The target is the UBC core domain of Protein crossbronx-like from Drosophila mojavensis.

Target sequence: NQGYQVLAEYEMIEQKKLRGIYAIPSYSSLLLWFGVIFIHSGMYSESAFRFSILLPDNFPDENCLPTVIFQKDIFHPHICPISHSLDLSPVFKDWHKDQHHIWHILKYIQAIFADPEGSVCNTHNGEPIPLTDVNNMEAMRLLANNRVDFALRAKASIVWSWK

Starting minibinder sequence: GKNYRLTTRLAKKHVIYMQVLMEAQPESEQLKEIYRVAKKVAVAKDKKALTLEVVELKKPVIAAGGKVALDVKRMLDDIQ

This is the structural model for those sequences.
């Protein structure tokens, strides 16, 4: 039963026809997905970031968020510099199977790279997210205080991601 | 020139996508062959070599058929 629900998620992704981001479940486990995002503009332009998505054992049941982990270090406020994990809690808080689908995760991944400044604002009122609520406080501080240096660090992440 | 460089760039994106497909299906001999030929497209040194390698890439995609061929075709259609 869970297998049908996961494969339905894959069909939804195909129906959304997302451009520039791709994800597919592994042959050995439908709970482990592999993907890549190709970024065409902005501070992360010309990057190809590979990632995995780990679905919780009770997916799609609520109370556990999927885990997104990038293959290599990426300098970004929402990406942990140690684990390379992307914090999904700013958008989802908790997983609700009737509201949230894997294609929403893919759109969020696109959004944080397309507009890193917007990604660190509370969407309800547009105010910055507190520093303690981001996975990389150094990236958050640099984005706020020195956009040129942030962009240089982001560009170095792009070069590093190809090695 | 410019068209040659752009085509090589798209081929590099295709190679990365093939890595994702191969991670998902590590025992697929069909994907391994497609990957091998795609790498030749990505490193083609001139337009003539590129044209030959693109023709050679179609063969294993057609031979694979089924889901593998559809997955590769979807990526080719979606890469910008």
């Amino acid at each position: 039963n869970q297998g049908y629900q996961v494969l339905a998620e894959y069909e939804m992704i195909e129906q959304k026809k997302l451009r520039g981001i791709y994800a597919i479940p592994s042959y050995s486990s439908l709970l482990l997905w592999f993907g890549v995002i190709f970024i065409h503009s902005g501070m992360y332009s010309e990057s190809a970031f590979r990632f995995s998505i780990l679905l919780p054992d009770n997916f799609p049941d609520e109370n556990c968020l999927p885990t997104v982990i990038f293959q290599k270090d990426i300098f970004h406020p929402h990406i942990c510099p140690i684990s390379h994990s992307l914090d999904l809690s700013p958008v989802f808080k908790d997983w609700h199977k009737d509201q949230h689908h894997i294609w929403h995760i893919l759109k969020y991944i696109q959004a944080i790279f397309a507009d890193p400044e917007g990604s660190v604002c509370n969407t309800h009122n547009g105010e910055p997210i507190p520093l303690t609520d981001v996975n990389n406080m150094e990236a958050m501080r640099l984005l706020a205080n020195n956009r040129v240096d942030f962009a240089l660090r982001a560009k170095a992440s792009i070069v590093w991601s190809w090695k | 020139g410019k068209n040659y460089r752009l085509t090589t760039r798209l081929a590099k994106k295709h190679v990365i996508y093939m890595q994702v497909l191969m991670e998902a299906q590590p025992e697929s001999e069909q994907l391994k062959e497609i990957y091998r030929v795609a790498k030749k497209v990505a490193v083609a040194k001139d337009k003539k070599a590129l044209t030959l390698e693109v023709v050679e890439l179609k063969k294993p995609v057609i031979a694979a058929g089924g889901k593998v061929a559809l997955d590769v075709k979807r990526m080719l259609d979606d890469i910008q």

Every structure and binding outcome here is predicted by computer rather than measured.

## Candidate 1: position 71

Following the edit of aspartate 71 to isoleucine, in its fourth helix, this binder is predicted to bind about as strongly as before. We trade a negative charge for a hydrophobic side chain, but neither version can be placed reliably on the target, so we have no contacts to compare. Our template, the best design so far, remains the starting sequence.

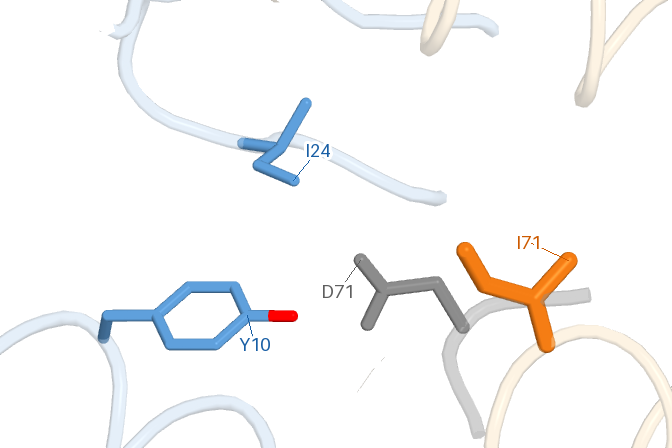
Aspartate 71 to isoleucine, with the old side chain in gray, the new one in orange, and target residues Tyr10 and Ile24 in blue. These views use one predicted model apiece and draw its polar contacts as dashes; the description keeps to bonds found in a majority of the models.

## Candidate 2: position 25

So, glutamine 25 to arginine versus the template: they are predicted to bind about the same. This position lies in the loop after the binder's first helix. With a longer, positively charged side chain there, the binding arrangement is still uncertain, and we keep the template.

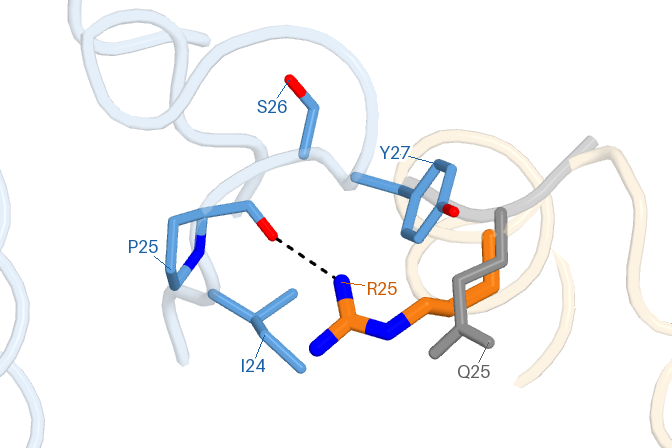
Glutamine 25 to arginine, with target residues Ile24, Pro25, Ser26 and Tyr27.

## Candidate 3: positions 17 and 25

With tyrosine 17 to isoleucine and glutamine 25 to arginine together, the predicted interaction is reinforced. Now we have an interface to read. Ile17, in the binder's first helix, rests against the target's Phe38. The binder's Arg25 lies along the target's Ile24 and Tyr27 and hydrogen bonds to the backbone of its Pro25.

Since the arginine alone makes no difference, Ile17 matters, at least in its company. Perhaps a compact hydrophobic side chain fits beside Phe38 better than a tyrosine ring does. Both edits go into the template.

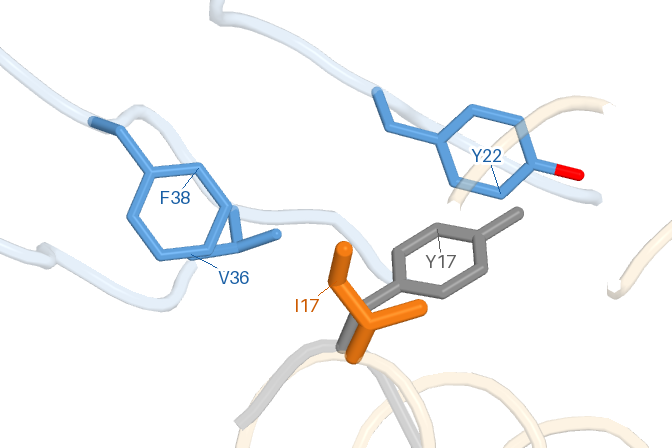
Tyrosine 17 to isoleucine, with target residues Tyr22, Val36 and Phe38.

## Candidate 4: positions 19 and 78

Compared with the template, the binder carrying glutamine 19 to glutamate and aspartate 78 to glutamate shows essentially no change in predicted affinity. In the first helix, position 19 exchanges a hydrogen bond with the target's Arg50 for a salt bridge. In the fourth, position 78 gives up a glancing contact with the target's Leu18.

Elsewhere, the binder's Lys67 picks up the target's Glu14 and Tyr22, and the binder's Asp71 hydrogen bonds to that tyrosine. But the binder's Lys12 and Lys13 leave the target's Trp162, and the binder's Ile16 leaves the target's Val36. Gains and losses may simply cancel. We keep neither edit.

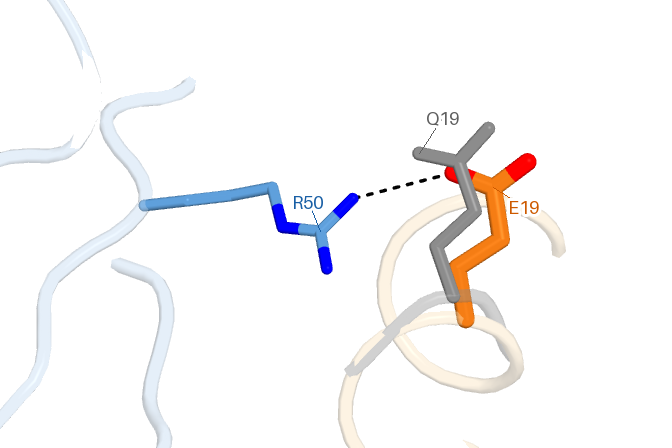
Glutamine 19 to glutamate, with target residue Arg50.

## Candidate 5: positions 23 and 75

Combining glutamate 23 to valine with methionine 75 to asparagine makes predicted binding far weaker. In the template, Glu23 of the first helix leans on the target's Phe34 and forms a salt bridge with its Arg50, while Met75 of the fourth helix meets the target's Tyr22. Valine cannot pair with a charge, and asparagine offers an aromatic ring little hydrophobic surface. The candidate has no dependable placement, and either edit could be responsible, so both are dropped.

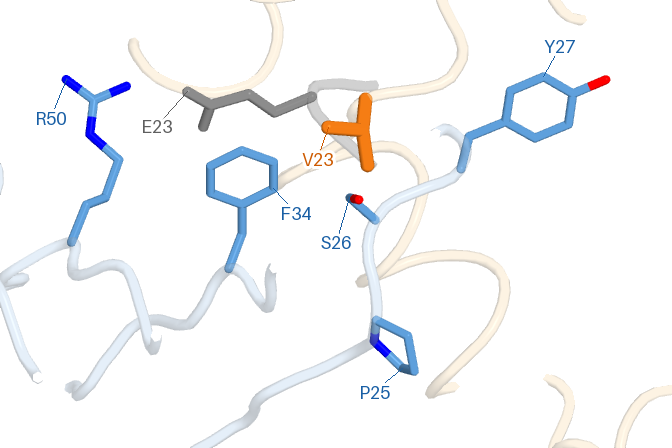
Glutamate 23 to valine, with target residues Pro25, Ser26, Tyr27, Phe34 and Arg50.

## Candidate 6: position 25

The thing to know about arginine 25 to valine is that it greatly weakens the modelled interaction. The loop arginine reaches the target's Ile24, Tyr27 and Pro25 backbone, whereas with valine we cannot say where the binder sits. Valine is short and branches right beside the backbone, so it may lack the reach or strain the loop. The template stands.

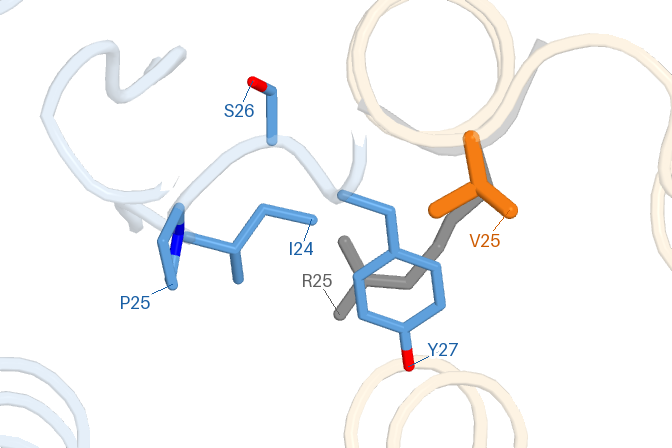
Arginine 25 to valine, with target residues Ile24, Pro25, Ser26 and Tyr27.

## Candidate 7: position 25

Following the edit of arginine 25 to leucine, this binder is predicted to bind more strongly. Leucine loses the backbone hydrogen bond and only grazes the target's Ile24 and Tyr27, so its own contacts don't explain the gain.

Look around it, though. The binder's Pro26 now settles on the target's Tyr27, and the binder's Met75 on the target's Ile24. Leucine, smaller than arginine and branched farther out than valine, may let these surfaces close together. Leu25 joins the template.

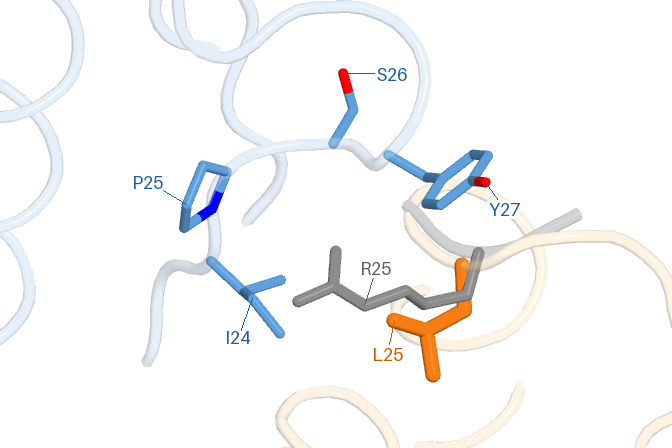
Arginine 25 to leucine, with target residues Ile24, Pro25, Ser26 and Tyr27.

## Candidate 8: position 12

So, lysine 12 to isoleucine versus the template: the candidate is predicted to bind tighter. Both side chains reach from the first helix to the target's Trp162, but with isoleucine, the binder's Val15 engages that tryptophan as well. My reading is that isoleucine's compact, branched shape helps seat the ring against two residues one helical turn apart. We carry Ile12 forward.

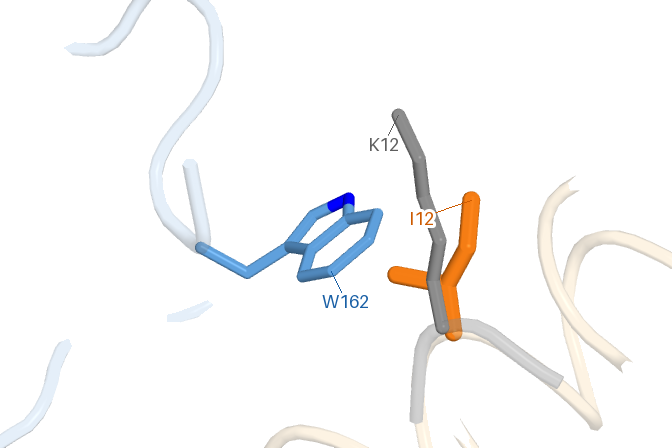
Lysine 12 to isoleucine, with target residue Trp162.

## Candidate 9: position 25

Due to the edit of leucine 25 to tryptophan, the computed interaction is severely undermined. Leucine's light touch on the target's Ile24 and Tyr27 gives way to an uncertain arrangement of the whole binder. A large, rigid double ring may be more than this loop can accommodate. With valine also faring poorly, shape appears to count for more than hydrophobicity, and Leu25 stays.

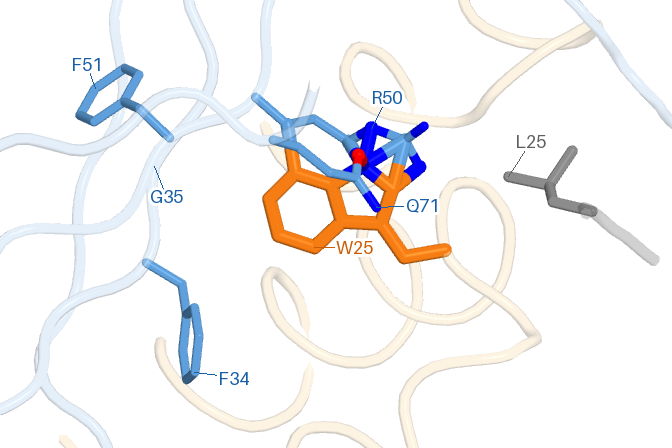
Leucine 25 to tryptophan, with the old binder overlaid on the new pose and target residues Phe34, Gly35, Arg50, Phe51 and Gln71.

## Candidate 10: positions 9 and 23

Compared with the template, the binder carrying arginine 9 to asparagine and glutamate 23 to valine shows a large loss of predicted affinity. The template has a salt bridge toward each end of its first helix, from Arg9 to the target's Glu46 and from Glu23 to the target's Arg50. Glu23 also contacts the target's Phe34. The neutral replacements can make neither bridge, and no clear binding mode remains. We cannot divide the blame, and both edits are set aside.

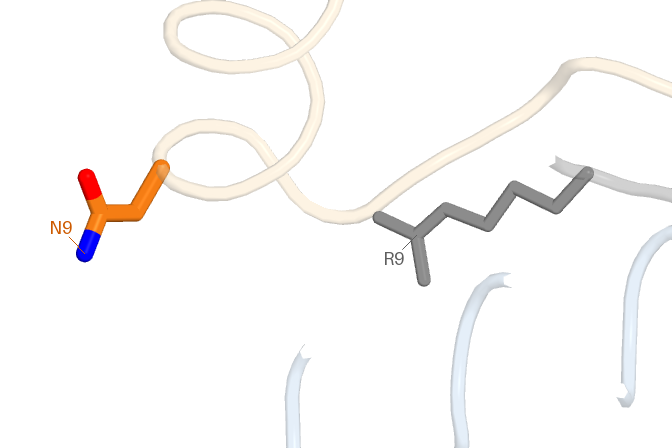
Arginine 9 to asparagine, with the old binder overlaid on the new pose and no target residue near enough to draw.

## Candidate 11: position 26

Changing proline 26 to tyrosine makes predicted binding much weaker. The loop proline sits against the target's Tyr27, while the tyrosine version yields no contacts we can trust. Proline stiffens a backbone and stacks well on aromatic rings, so the edit may cost both the loop's shape and its fit. We keep Pro26.

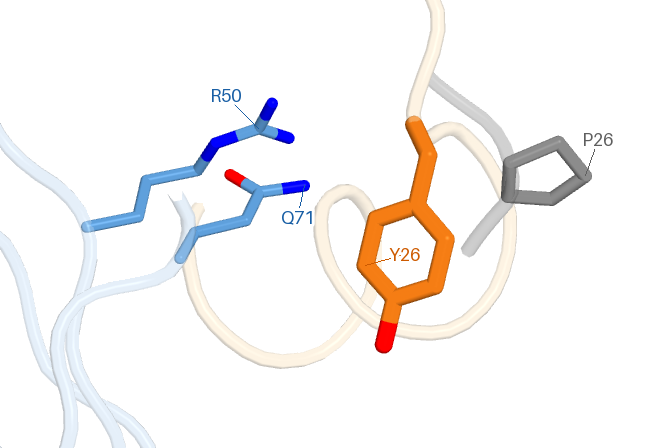
Proline 26 to tyrosine, with the old binder overlaid on the new pose and target residues Arg50 and Gln71.

## Candidate 12: position 12

The thing to know about isoleucine 12 to methionine is that it sharply weakens the predicted interaction. Isoleucine rests on the target's Trp162, but with methionine the binder's position is unresolved. The contacts don't explain so large a drop, since methionine is hydrophobic too, and the similarly flexible lysine is tolerated in earlier templates. Ile12 stays.

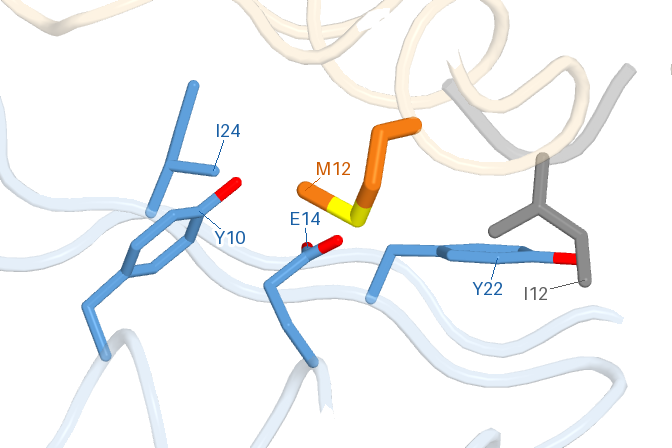
Isoleucine 12 to methionine, with the old binder overlaid on the new pose and target residues Tyr10, Glu14, Tyr22 and Ile24.

## Candidate 13: position 16

Following the edit of isoleucine 16 to glutamate, this binder is expected to bind far more weakly. Ile16, midway along the first helix, nestles among the target's Val36, Phe38, Arg50 and Trp162. You might imagine glutamate pairing with that arginine, but no convincing complex emerges. Burying a charge in such a hydrophobic patch probably costs too much, and the template is unchanged.

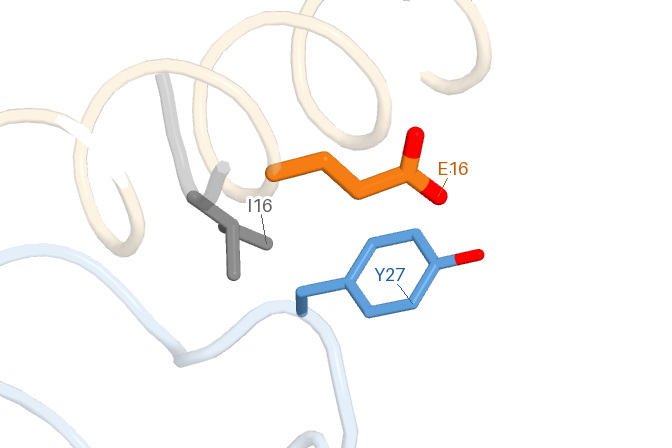
Isoleucine 16 to glutamate, with the old binder overlaid on the new pose and target residue Tyr27.

## Candidate 14: position 15

So, valine 15 to glutamine versus the template: the candidate's predicted binding is much weaker. Valine gives the first helix a small nonpolar surface against the target's Trp162. With glutamine, the binder has no well-defined seat, possibly because a longer, polar side chain suits that ring poorly. We retain Val15.

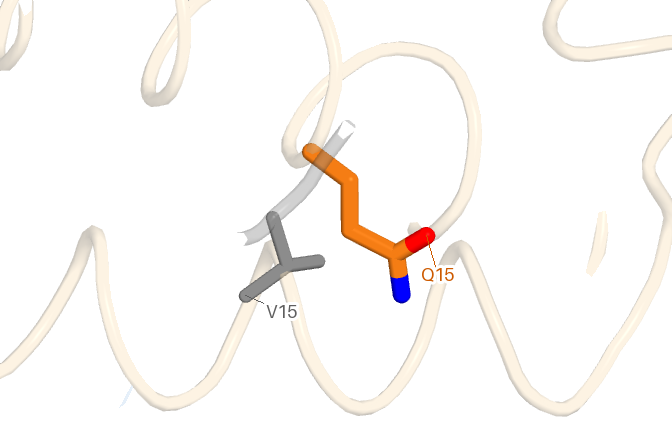
Valine 15 to glutamine, with the old binder overlaid on the new pose and no target residue near enough to draw.

## Candidate 15: position 13

Due to the edit of lysine 13 to arginine, the modelled interaction is heavily undermined. This first-helix lysine lies against the target's Phe38, and with arginine the placement becomes unreliable. The charge is the same, so the broader tip of arginine may be the trouble, though the contacts don't settle it. Lys13 remains.

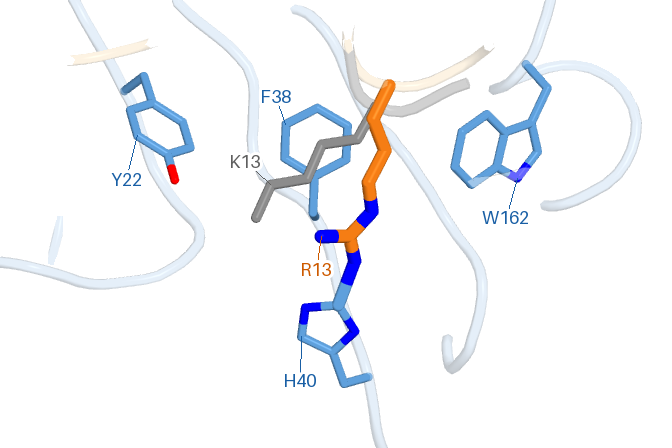
Lysine 13 to arginine, with target residues Tyr22, Phe38, His40 and Trp162.

## Candidate 16: position 23

Compared with the template, the binder carrying glutamate 23 to glutamine shows a large loss of predicted affinity. Glutamate contacts the target's Phe34 and pairs with its Arg50, while glutamine leaves us without a credible interface. Here position 23 changes alone, keeping nearly the same shape and losing its charge. That points to the salt bridge as important, and it fits both candidates with valine at this position. We keep Glu23.

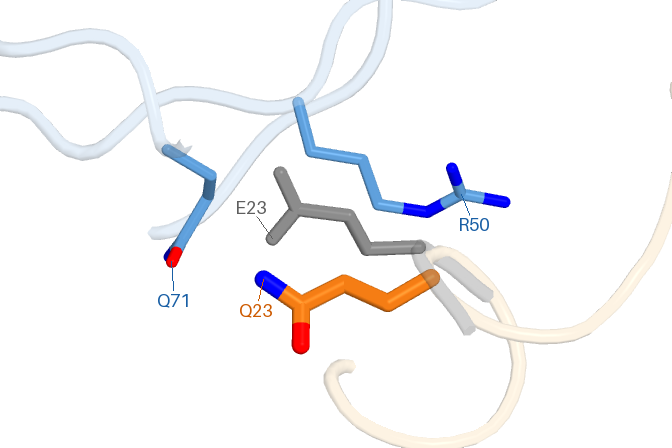
Glutamate 23 to glutamine, with the old binder overlaid on the new pose and target residues Arg50 and Gln71.

## What the predictions favor

The best design overall is candidate 8, which differs from the start by lysine 12 to isoleucine, tyrosine 17 to isoleucine and glutamine 25 to leucine. It is predicted to bind far better than the start, with moderate confidence in its interface.

Its sequence is: GKNYRLTTRLAIKHVIIMQVLMEALPESEQLKEIYRVAKKVAVAKDKKALTLEVVELKKPVIAAGGKVALDVKRMLDDIQ

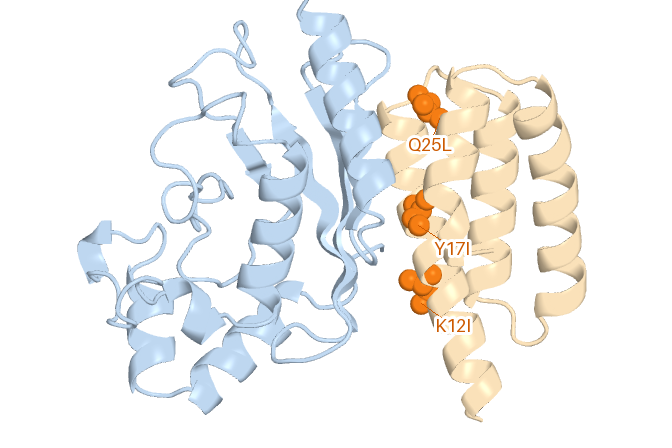
The whole final complex, with the target in pale blue, the binder in pale orange, and side chains that differ from the start as orange spheres.

The predictions favor a helix that lays compact hydrophobic side chains across the target's strands and its Trp162. The binder's Ile12 and Val15 meet that tryptophan, joined by Ala42 from the second helix. Its Ile16, Ile17 and Val20 together cover the target's Phe34, Val36 and Phe38. Polar contacts flank this patch, with the binder's Arg9 pairing with the target's Glu46, and the binder's Gln19 and Glu23 engaging the target's Arg50. Of these, the negative charge at 23 has the clearest support.

In the binder's loop, the predictions favor leucine at 25 and proline at 26, beside the target's Tyr27. The fourth helix adds Asp71, Arg74, Met75 and Asp78 against the target's Tyr10, Glu11, Glu14, Tyr22 and Ile24, though these candidates say little about which side chains are best there.

They disfavor a polar residue at 15, a charge at 16, a neutral residue at 23, valine or tryptophan at 25, and tyrosine at 17 or 26. Be wary of seemingly conservative edits, too: methionine at 12 and arginine at 13 each cost a great deal of predicted binding.